Researcher: A valine sits on a helix just ahead of a glycine-rich loop in our target, the type-2 KH domain of ribosomal protein uS3 from Chlorobium chlorochromatii. The binder is a nanobody, numbered sequentially rather than by an antibody scheme.

Target: IRNYVLARLKKERAGIARINIERTTKHVKINIYAARPGAVVGRKGEEINNLSQELSRIIGKEVKIDVVEVI

Starting nanobody: QVQLQESGGGLVMTGGSLRLSCAVSGRTSNVALVAWFRQAPGKEREFVSGMNWDDGSTYSADSVKDRFTISRDKTKNTVYLQMNSLKPEDTAVYYCAANLFYYRSGRYDSDYYAYWGQGTQVTVSS

Backbone model:
Amino acid sequence: IRNYVLARLKKERAGIARINIERTTKHVKINIYAARPGAVVGRKGEEINNLSQELSRIIGKEVKIDVVEVI
Amino acid sequence: QVQLQESGGGLVMTGGSLRLSCAVSGRTSNVALVAWFRQAPGKEREFVSGMNWDDGSTYSADSVKDRFTISRDKTKNTVYLQMNSLKPEDTAVYYCAANLFYYRSGRYDSDYYAYWGQGTQVTVSS
Repeated sequence: IRNYVLARLKKERAGIARINIERTTKHVKINIYAARPGAVVGRKGEEINNLSQELSRIIGKEVKIDVVEVI
Repeated sequence: QVQLQESGGGLVMTGGSLRLSCAVSGRTSNVALVAWFRQAPGKEREFVSGMNWDDGSTYSADSVKDRFTISRDKTKNTVYLQMNSLKPEDTAVYYCAANLFYYRSGRYDSDYYAYWGQGTQVTVSS
């Protein structure tokens, strides 16, 4: 999961510091810590919405992505 | 592919109440945030009230937090905005918006919501 997210998001442009993955009985939560969260989110959230749907399809569970700004 | 449709707008007197509905359909499995925005003539679109779909927690603009309540019906995939003690300054087109991700610092900003309804007019008269 982590490697797929990093490849999909062009990690260098976003300044991704870390990715935490939490699994619950209902869903997978992915916390993305980035210096430039706008690059992760994309135009009107398009990139991250697409990633959410792709991962949900692959994993077979609900995927919730949380984008967190870091300094 | 998420579709949003607002309803429940109309004309109401100052001090009155109105409940808006937002039906959420399509690929709803990953919905994370649902929020209401409004836009008065000649003004920018402004945040009103929103909800975290997973835990049901809500967040509202200070100007409405004591008068407006956001809620949902899990079985109908519908979000409601109960508006009480309405004032003429609440007159606007109200929009429902949604996202498939959480972005804490951006959740108040209309630029970070990907899916929008067509809007419903609320008019509060004196």

Modeller: That valine is target Val41. All structures and binding effects here are computed, and none has been tested experimentally.

Researcher: Binder Tyr102 pairs its backbone with target Ile65 and Val67, Tyr112 touches target Val41, and Ala114 grazes target Lys44 and Asn49. How does Y102W/Y112K/A114L change affinity?

Modeller: Predicted affinity rises, making this the parent sequence. Trp102 and Lys112 keep those contacts, while Leu114 gains a backbone hydrogen bond to target Lys44 and rests against Lys44, Glu46 and Asn49. The larger leucine may help, but its contribution isn't isolated.

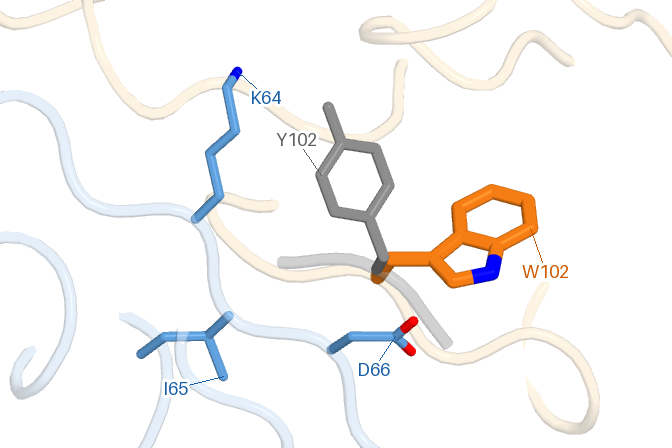
Y102W beside target Lys64, Ile65 and Asp66, with the old side chain gray, the new one orange and the target blue. In every panel, a dashed line is a polar contact in that particular model; the discussion ignores those that don't recur across predictions.

Researcher: In CDR3, Leu100's backbone bonds to target Asn49 and Ser52, and the backbones of Asp111 and Leu114 to target Lys44. What is expected from L100G/D111G/L114F?

Modeller: Probably much weaker binding, with no reliable placement on the target. Glycine can make those bonds but may leave the loop too flexible.

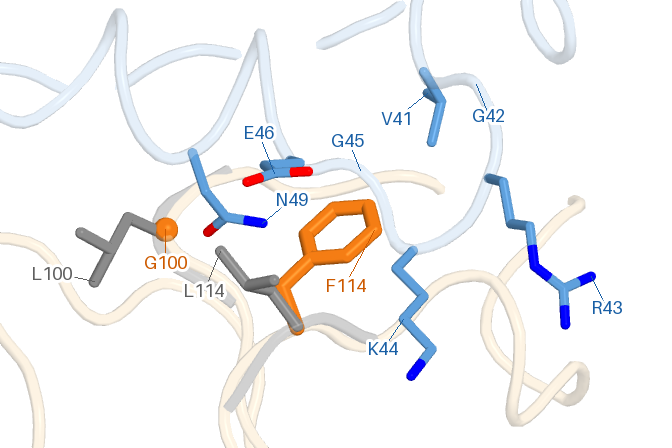
L100G and L114F near target Lys44, Glu46 and Asn49, overlaid on the parent's pose.

Researcher: Arg27 lies near target Arg57, Asn99 hydrogen-bonds to target Asn49, and Leu100 leans on target Gln53. Would binding suffer with R27Y/N99R/L100N?

Modeller: Yes, severely, in the prediction, and no clear pose emerges. Any relief of charge repulsion is perhaps outweighed by disturbing the contacts around target Asn49.

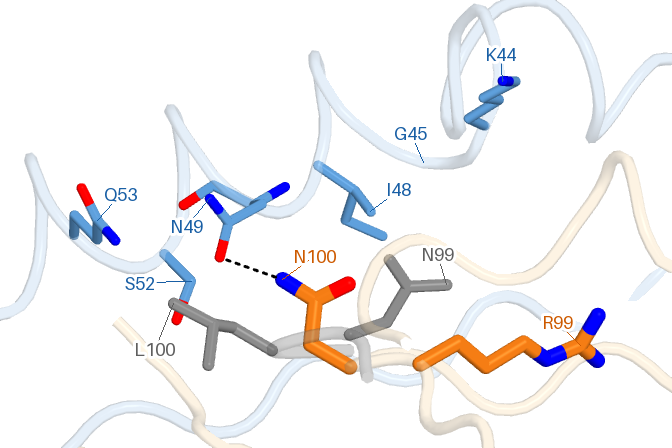
N99R and L100N near target Asn49, Ser52 and Gln53.

Researcher: Ser29 grazes target Ser56 and Glu62, and Tyr103 covers target Pro37, Val41 and Val67 while bonding to Gly38's backbone. With Leu100 changing too, what does S29A/L100E/Y103F do?

Modeller: Predicted affinity falls sharply, and the pose is uncertain. Losing the tyrosine hydroxyl or putting a charge at 100 could be responsible.

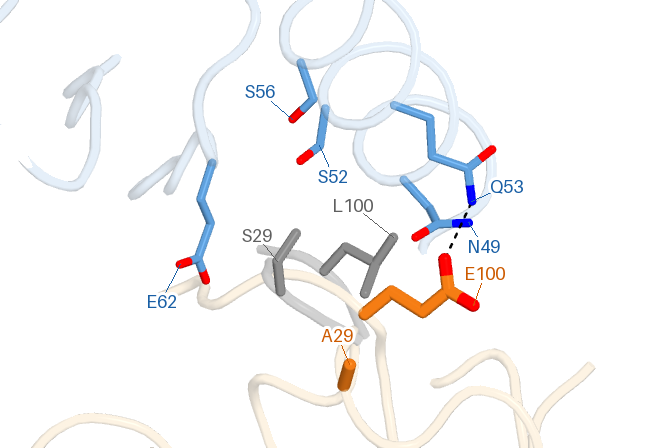
S29A and L100E near target Ser52, Gln53 and Ser56.

Researcher: Gly106 has no lasting target contact. What is the outlook for G106L?

Modeller: Probably greatly diminished binding, without a dependable pose. In this parent sequence, leucine may lack room.

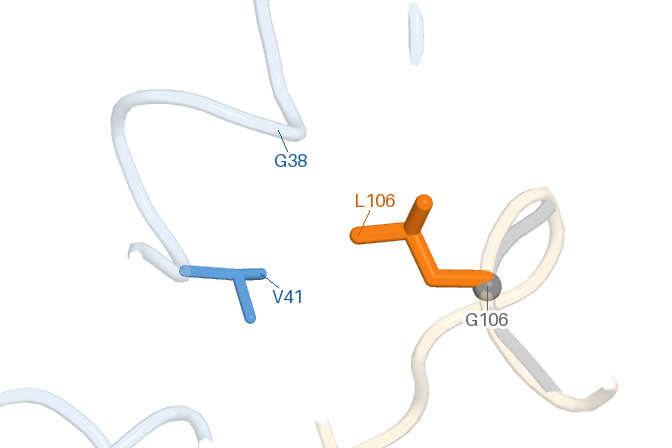
G106L near target Gly38 and Val41, overlaid on the parent's pose.

Researcher: Asn99 and Leu100 engage target Asn49, and Lys112 touches target Val41. Would N99F/L100Y/K112Q hurt?

Modeller: Yes, predicted binding suffers badly, and no convincing complex forms. Adjacent aromatic rings may crowd the target helix, and phenylalanine cannot replace the asparagine's hydrogen bond.

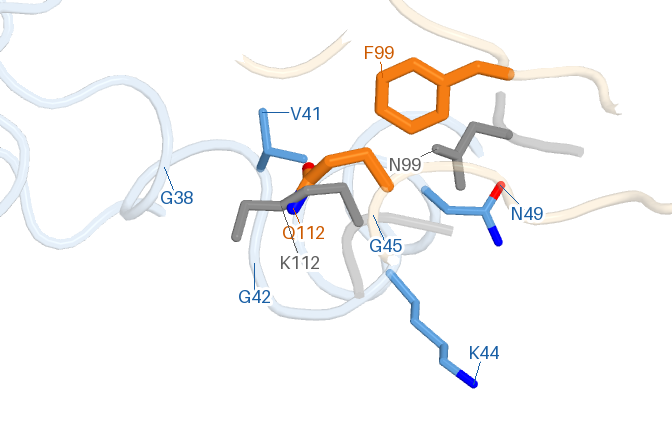
N99F and K112Q near target Val41, Lys44 and Asn49.

Researcher: Phe101 nestles among target Val41, Gly45, Ile48, Asn49 and Ile65. Changing Asn99 and Lys112 as well, how does N99T/F101L/K112W affect affinity?

Modeller: Predicted affinity drops steeply, with no settled pose. Leucine may underfill that hydrophobic hollow, though the other substitutions could matter too.

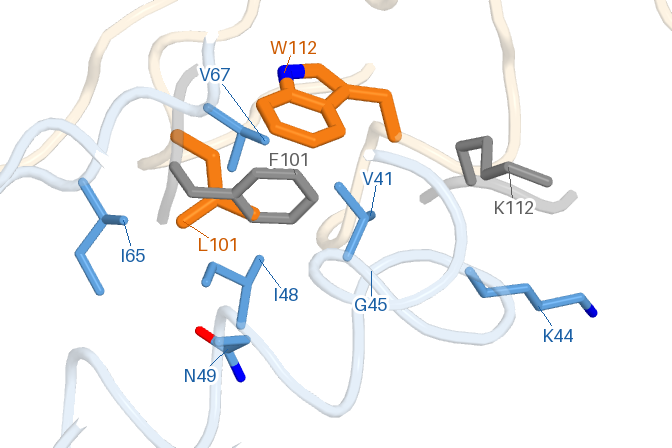
F101L and K112W near target Val41, Ile48 and Ile65.

Researcher: Asn30 in CDR1 hydrogen-bonds to target Ser52 and Val63, Leu100 meets target Gln53, and Tyr113 brushes target Lys44. What about N30L/L100H/Y113A?

Modeller: Probably far poorer binding, and the placement is unresolved. One possible cause is that leucine lacks asparagine's hydrogen-bonding amide.

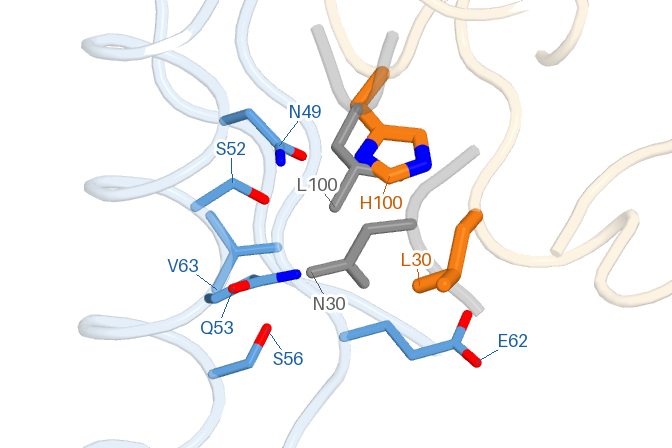
N30L and L100H near target Ser52, Gln53 and Val63.

Researcher: Ser105 only skims target Glu69. Would binding suffer with S105A?

Modeller: No, it is predicted to improve, and this becomes the parent sequence. Ala105 makes no consistent contact, while binder Tyr103 now also rests on target Gly38. The contacts don't clearly explain the gain.

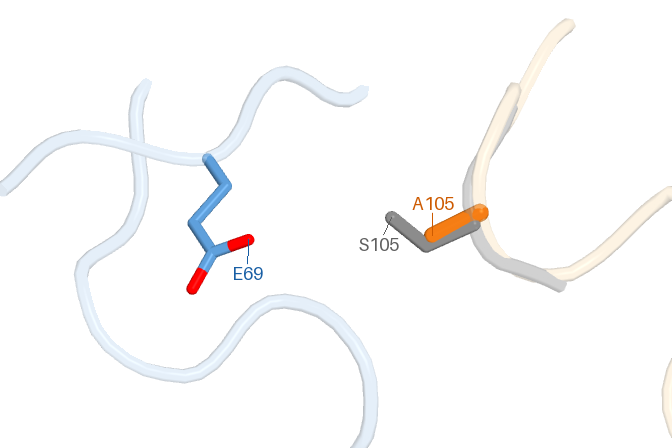
S105A beside target Glu69.

Researcher: Back to Asn30 and its bonds to target Ser52 and Val63. What does N30H do alone?

Modeller: Predicted affinity plunges, leaving no trustworthy pose. Histidine can hydrogen-bond too, so the amide's size and geometry probably matter.

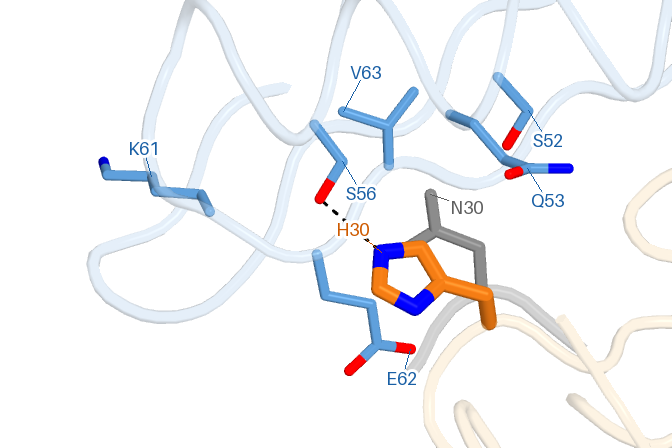
N30H near target Ser52, Ser56 and Val63.

Researcher: Tyr103 covers target Pro37, Gly38, Val41 and Val67, Gly106 makes no stable contact, and Tyr113 brushes target Lys44. What is expected from Y103S/G106L/Y113F?

Modeller: Probably much stronger binding, so this is the new parent sequence. Ser103 bonds to target Val67's backbone, Leu106 takes over Pro37, Gly38 and Val41, and binder Ala105 reaches target Glu69. Phe113 remains peripheral. Since G106L alone was unfavorable, shrinking residue 103 plausibly frees the space leucine needs.

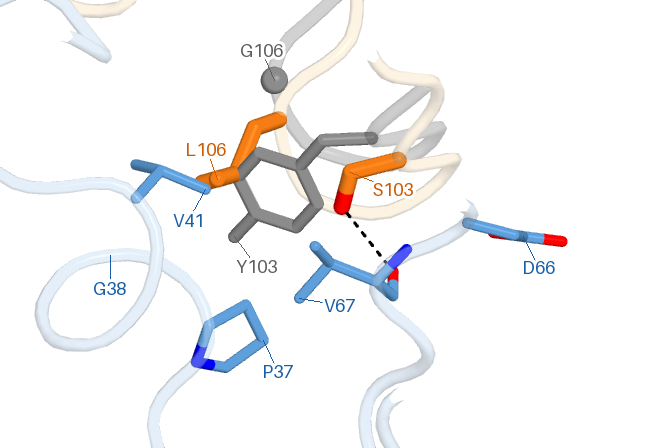
Y103S and G106L beside target Pro37, Gly38, Val41 and Val67.

Researcher: Lys112 now lies against target Gly38 and Val41. Would K112E hurt?

Modeller: Yes, heavily, according to the prediction. Glu112 only skims that region, and binder Leu114 loses its backbone bond to target Lys44. Glutamate may cover the nonpolar surface less well than lysine's longer hydrocarbon stem.

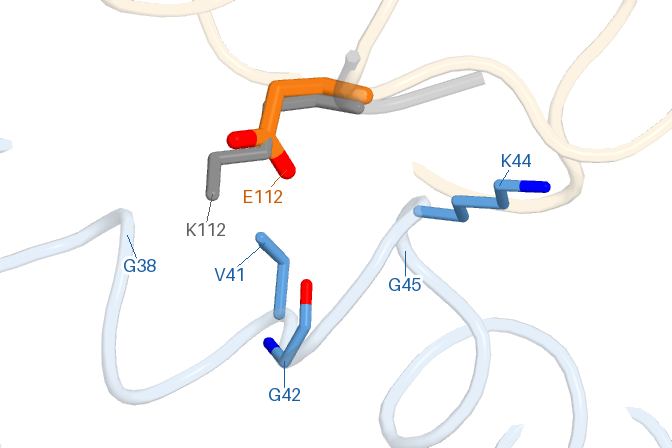
K112E near target Gly38, Val41 and Lys44.

Researcher: Asn99 bonds to target Asn49, Phe101 fills the hollow, and Leu114 touches target Glu46 and Asn49. How does N99H/F101L/L114F change affinity?

Modeller: Predicted affinity falls a long way, with no credible pose. All these residues border target Asn49, so the fit there may be disrupted, but no single culprit is identifiable.

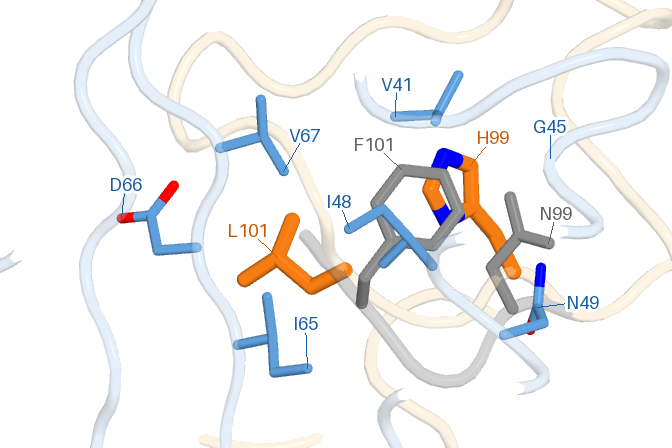
N99H and F101L near target Ile48, Asn49 and Ile65, overlaid on the parent's pose.

Researcher: Phe101 sits in the hollow, Leu106 covers target Pro37, Gly38 and Val41, and Phe113 grazes target Lys44. What is the outlook for F101W/L106V/F113I?

Modeller: Probably much reduced binding. Trp101 keeps the same neighbors and Ile113 stays marginal, but Val106 hardly reaches its patch. Binder Asp54 loses its salt bridge to target Lys64, and Asn99 and Leu114 lose their hydrogen bonds. The larger ring may displace the binder, or valine may be too short.

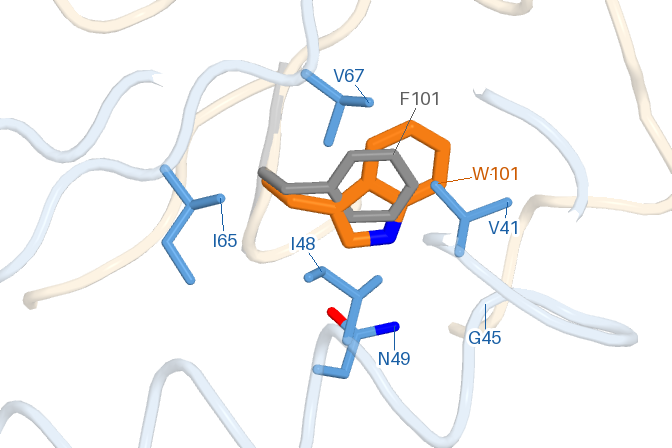
F101W among target Val41, Ile48 and Ile65.

Researcher: Arg27 has no persistent contact, Asp111 pairs backbones with target Lys44, and Tyr115 touches target Asn49 and hydrogen-bonds to Gln53. Would R27L/D111G/Y115I cost anything?

Modeller: Yes, a great deal of predicted affinity, and the docking is uncertain. Isoleucine has no hydroxyl to offer, and glycine may loosen the loop.

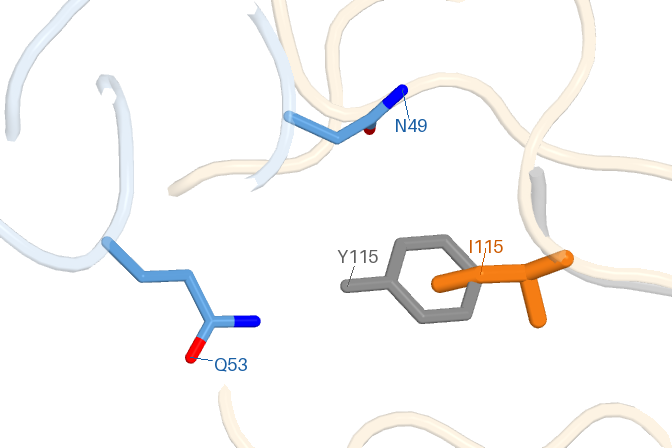
Y115I near target Asn49 and Gln53, overlaid on the parent's pose.

Researcher: Phe101 contacts target Val41, Ile48, Asn49 and Ile65. What does F101M do alone?

Modeller: Predicted affinity declines sharply. Met101 keeps the hydrophobic neighbors but loses target Asn49. A flexible chain probably fills this hollow less well than a flat, rigid ring.

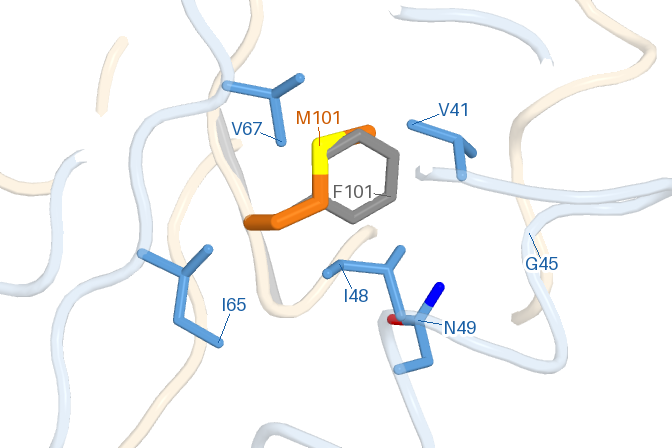
F101M among target Val41, Ile48, Asn49 and Ile65.

Researcher: Asp54 in CDR2 forms a salt bridge with target Lys64, while Leu106 and Lys112 share target Gly38 and Val41. What is expected from D54E/L106K/K112Y?

Modeller: Probably far weaker binding. Glu54 switches to target Lys29, Lys106 makes only glancing contact, and binder Ser103 lets go of target Val67, though Tyr112 keeps its neighbors. A charge at 106 likely suits that nonpolar patch poorly.

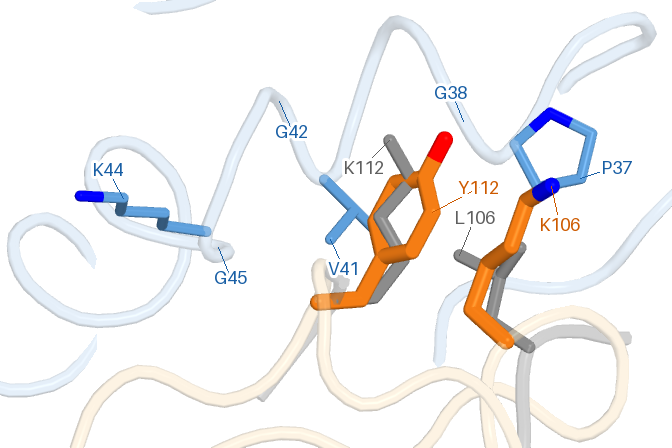
L106K and K112Y near target Pro37, Gly38 and Val41.

Researcher: Trp102 pairs its backbone with target Ile65 and Val67. Would binding suffer with W102F?

Modeller: Yes, it is predicted to weaken, though less dramatically. The pairing survives, but binder Asp54 loses its salt bridge, and Ser29 and Val31 bond to target Lys64 instead. The smaller ring may let the binder shift.

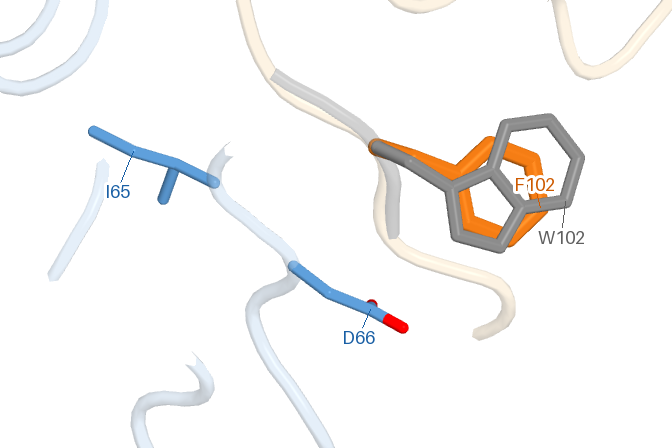
W102F beside target Ile65 and Asp66.

Researcher: Phe101, Leu106 and Lys112 all touch target Val41. How does F101I/L106P/K112Y affect affinity?

Modeller: Predicted affinity drops greatly, with no well-defined pose. Isoleucine may fit the hollow badly, and proline could distort the loop.

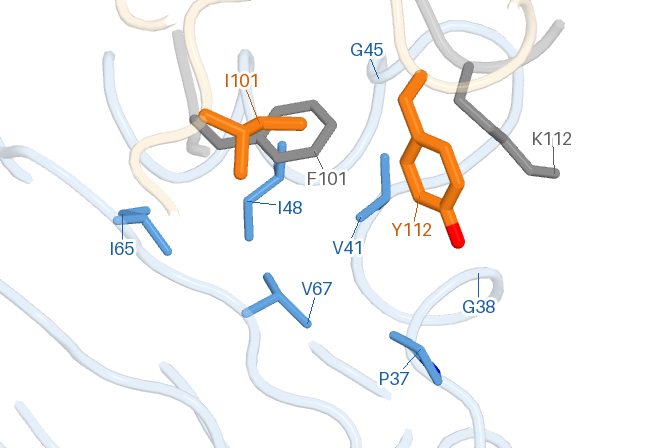
F101I and K112Y near target Gly38, Val41 and Ile48.

Researcher: Which design is best overall, and what does this target want?

Modeller: The best carries Y102W/Y103S/S105A/G106L/Y112K/Y113F/A114L. Its interface is confidently modelled, and it is predicted to bind far better than the starting nanobody.

Final sequence: QVQLQESGGGLVMTGGSLRLSCAVSGRTSNVALVAWFRQAPGKEREFVSGMNWDDGSTYSADSVKDRFTISRDKTKNTVYLQMNSLKPEDTAVYYCAANLFWSRALRYDSDKFLYWGQGTQVTVSS

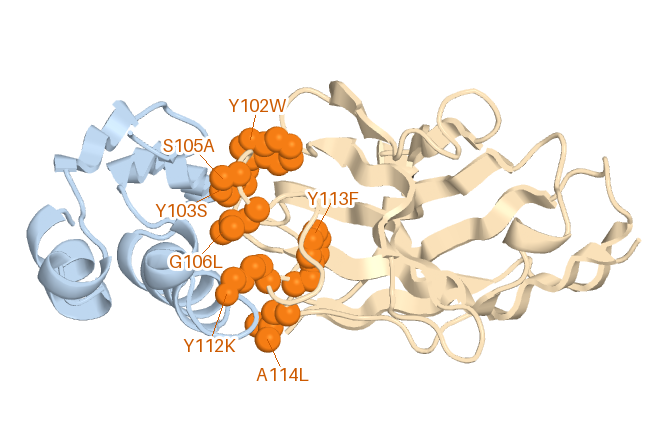
The final complex, with the target pale blue, the binder pale orange and side chains that differ from the start as orange spheres.

Modeller: The predictions favor a CDR3 that surrounds target Val41. They prefer phenylalanine at 101 for the hollow by target Ile48 and Ile65, tryptophan over phenylalanine at 102 along the target strand, and leucine at 106 over target Pro37 and Gly38, paired with a small serine at 103. Binder Lys112 covers target Val41, and the backbones of Asp111 and Leu114 hold target Lys44.

Asparagine is favored at 30, facing target Ser52 and Val63. Binder Asp54 meets target Lys64, while Asn99, Leu100 and Tyr115 engage the helix around target Asn49, although these four were changed only in combinations. The predictions argue against histidine at 30, methionine at 101, glutamate at 112, and leucine at 106 while tyrosine still occupies 103.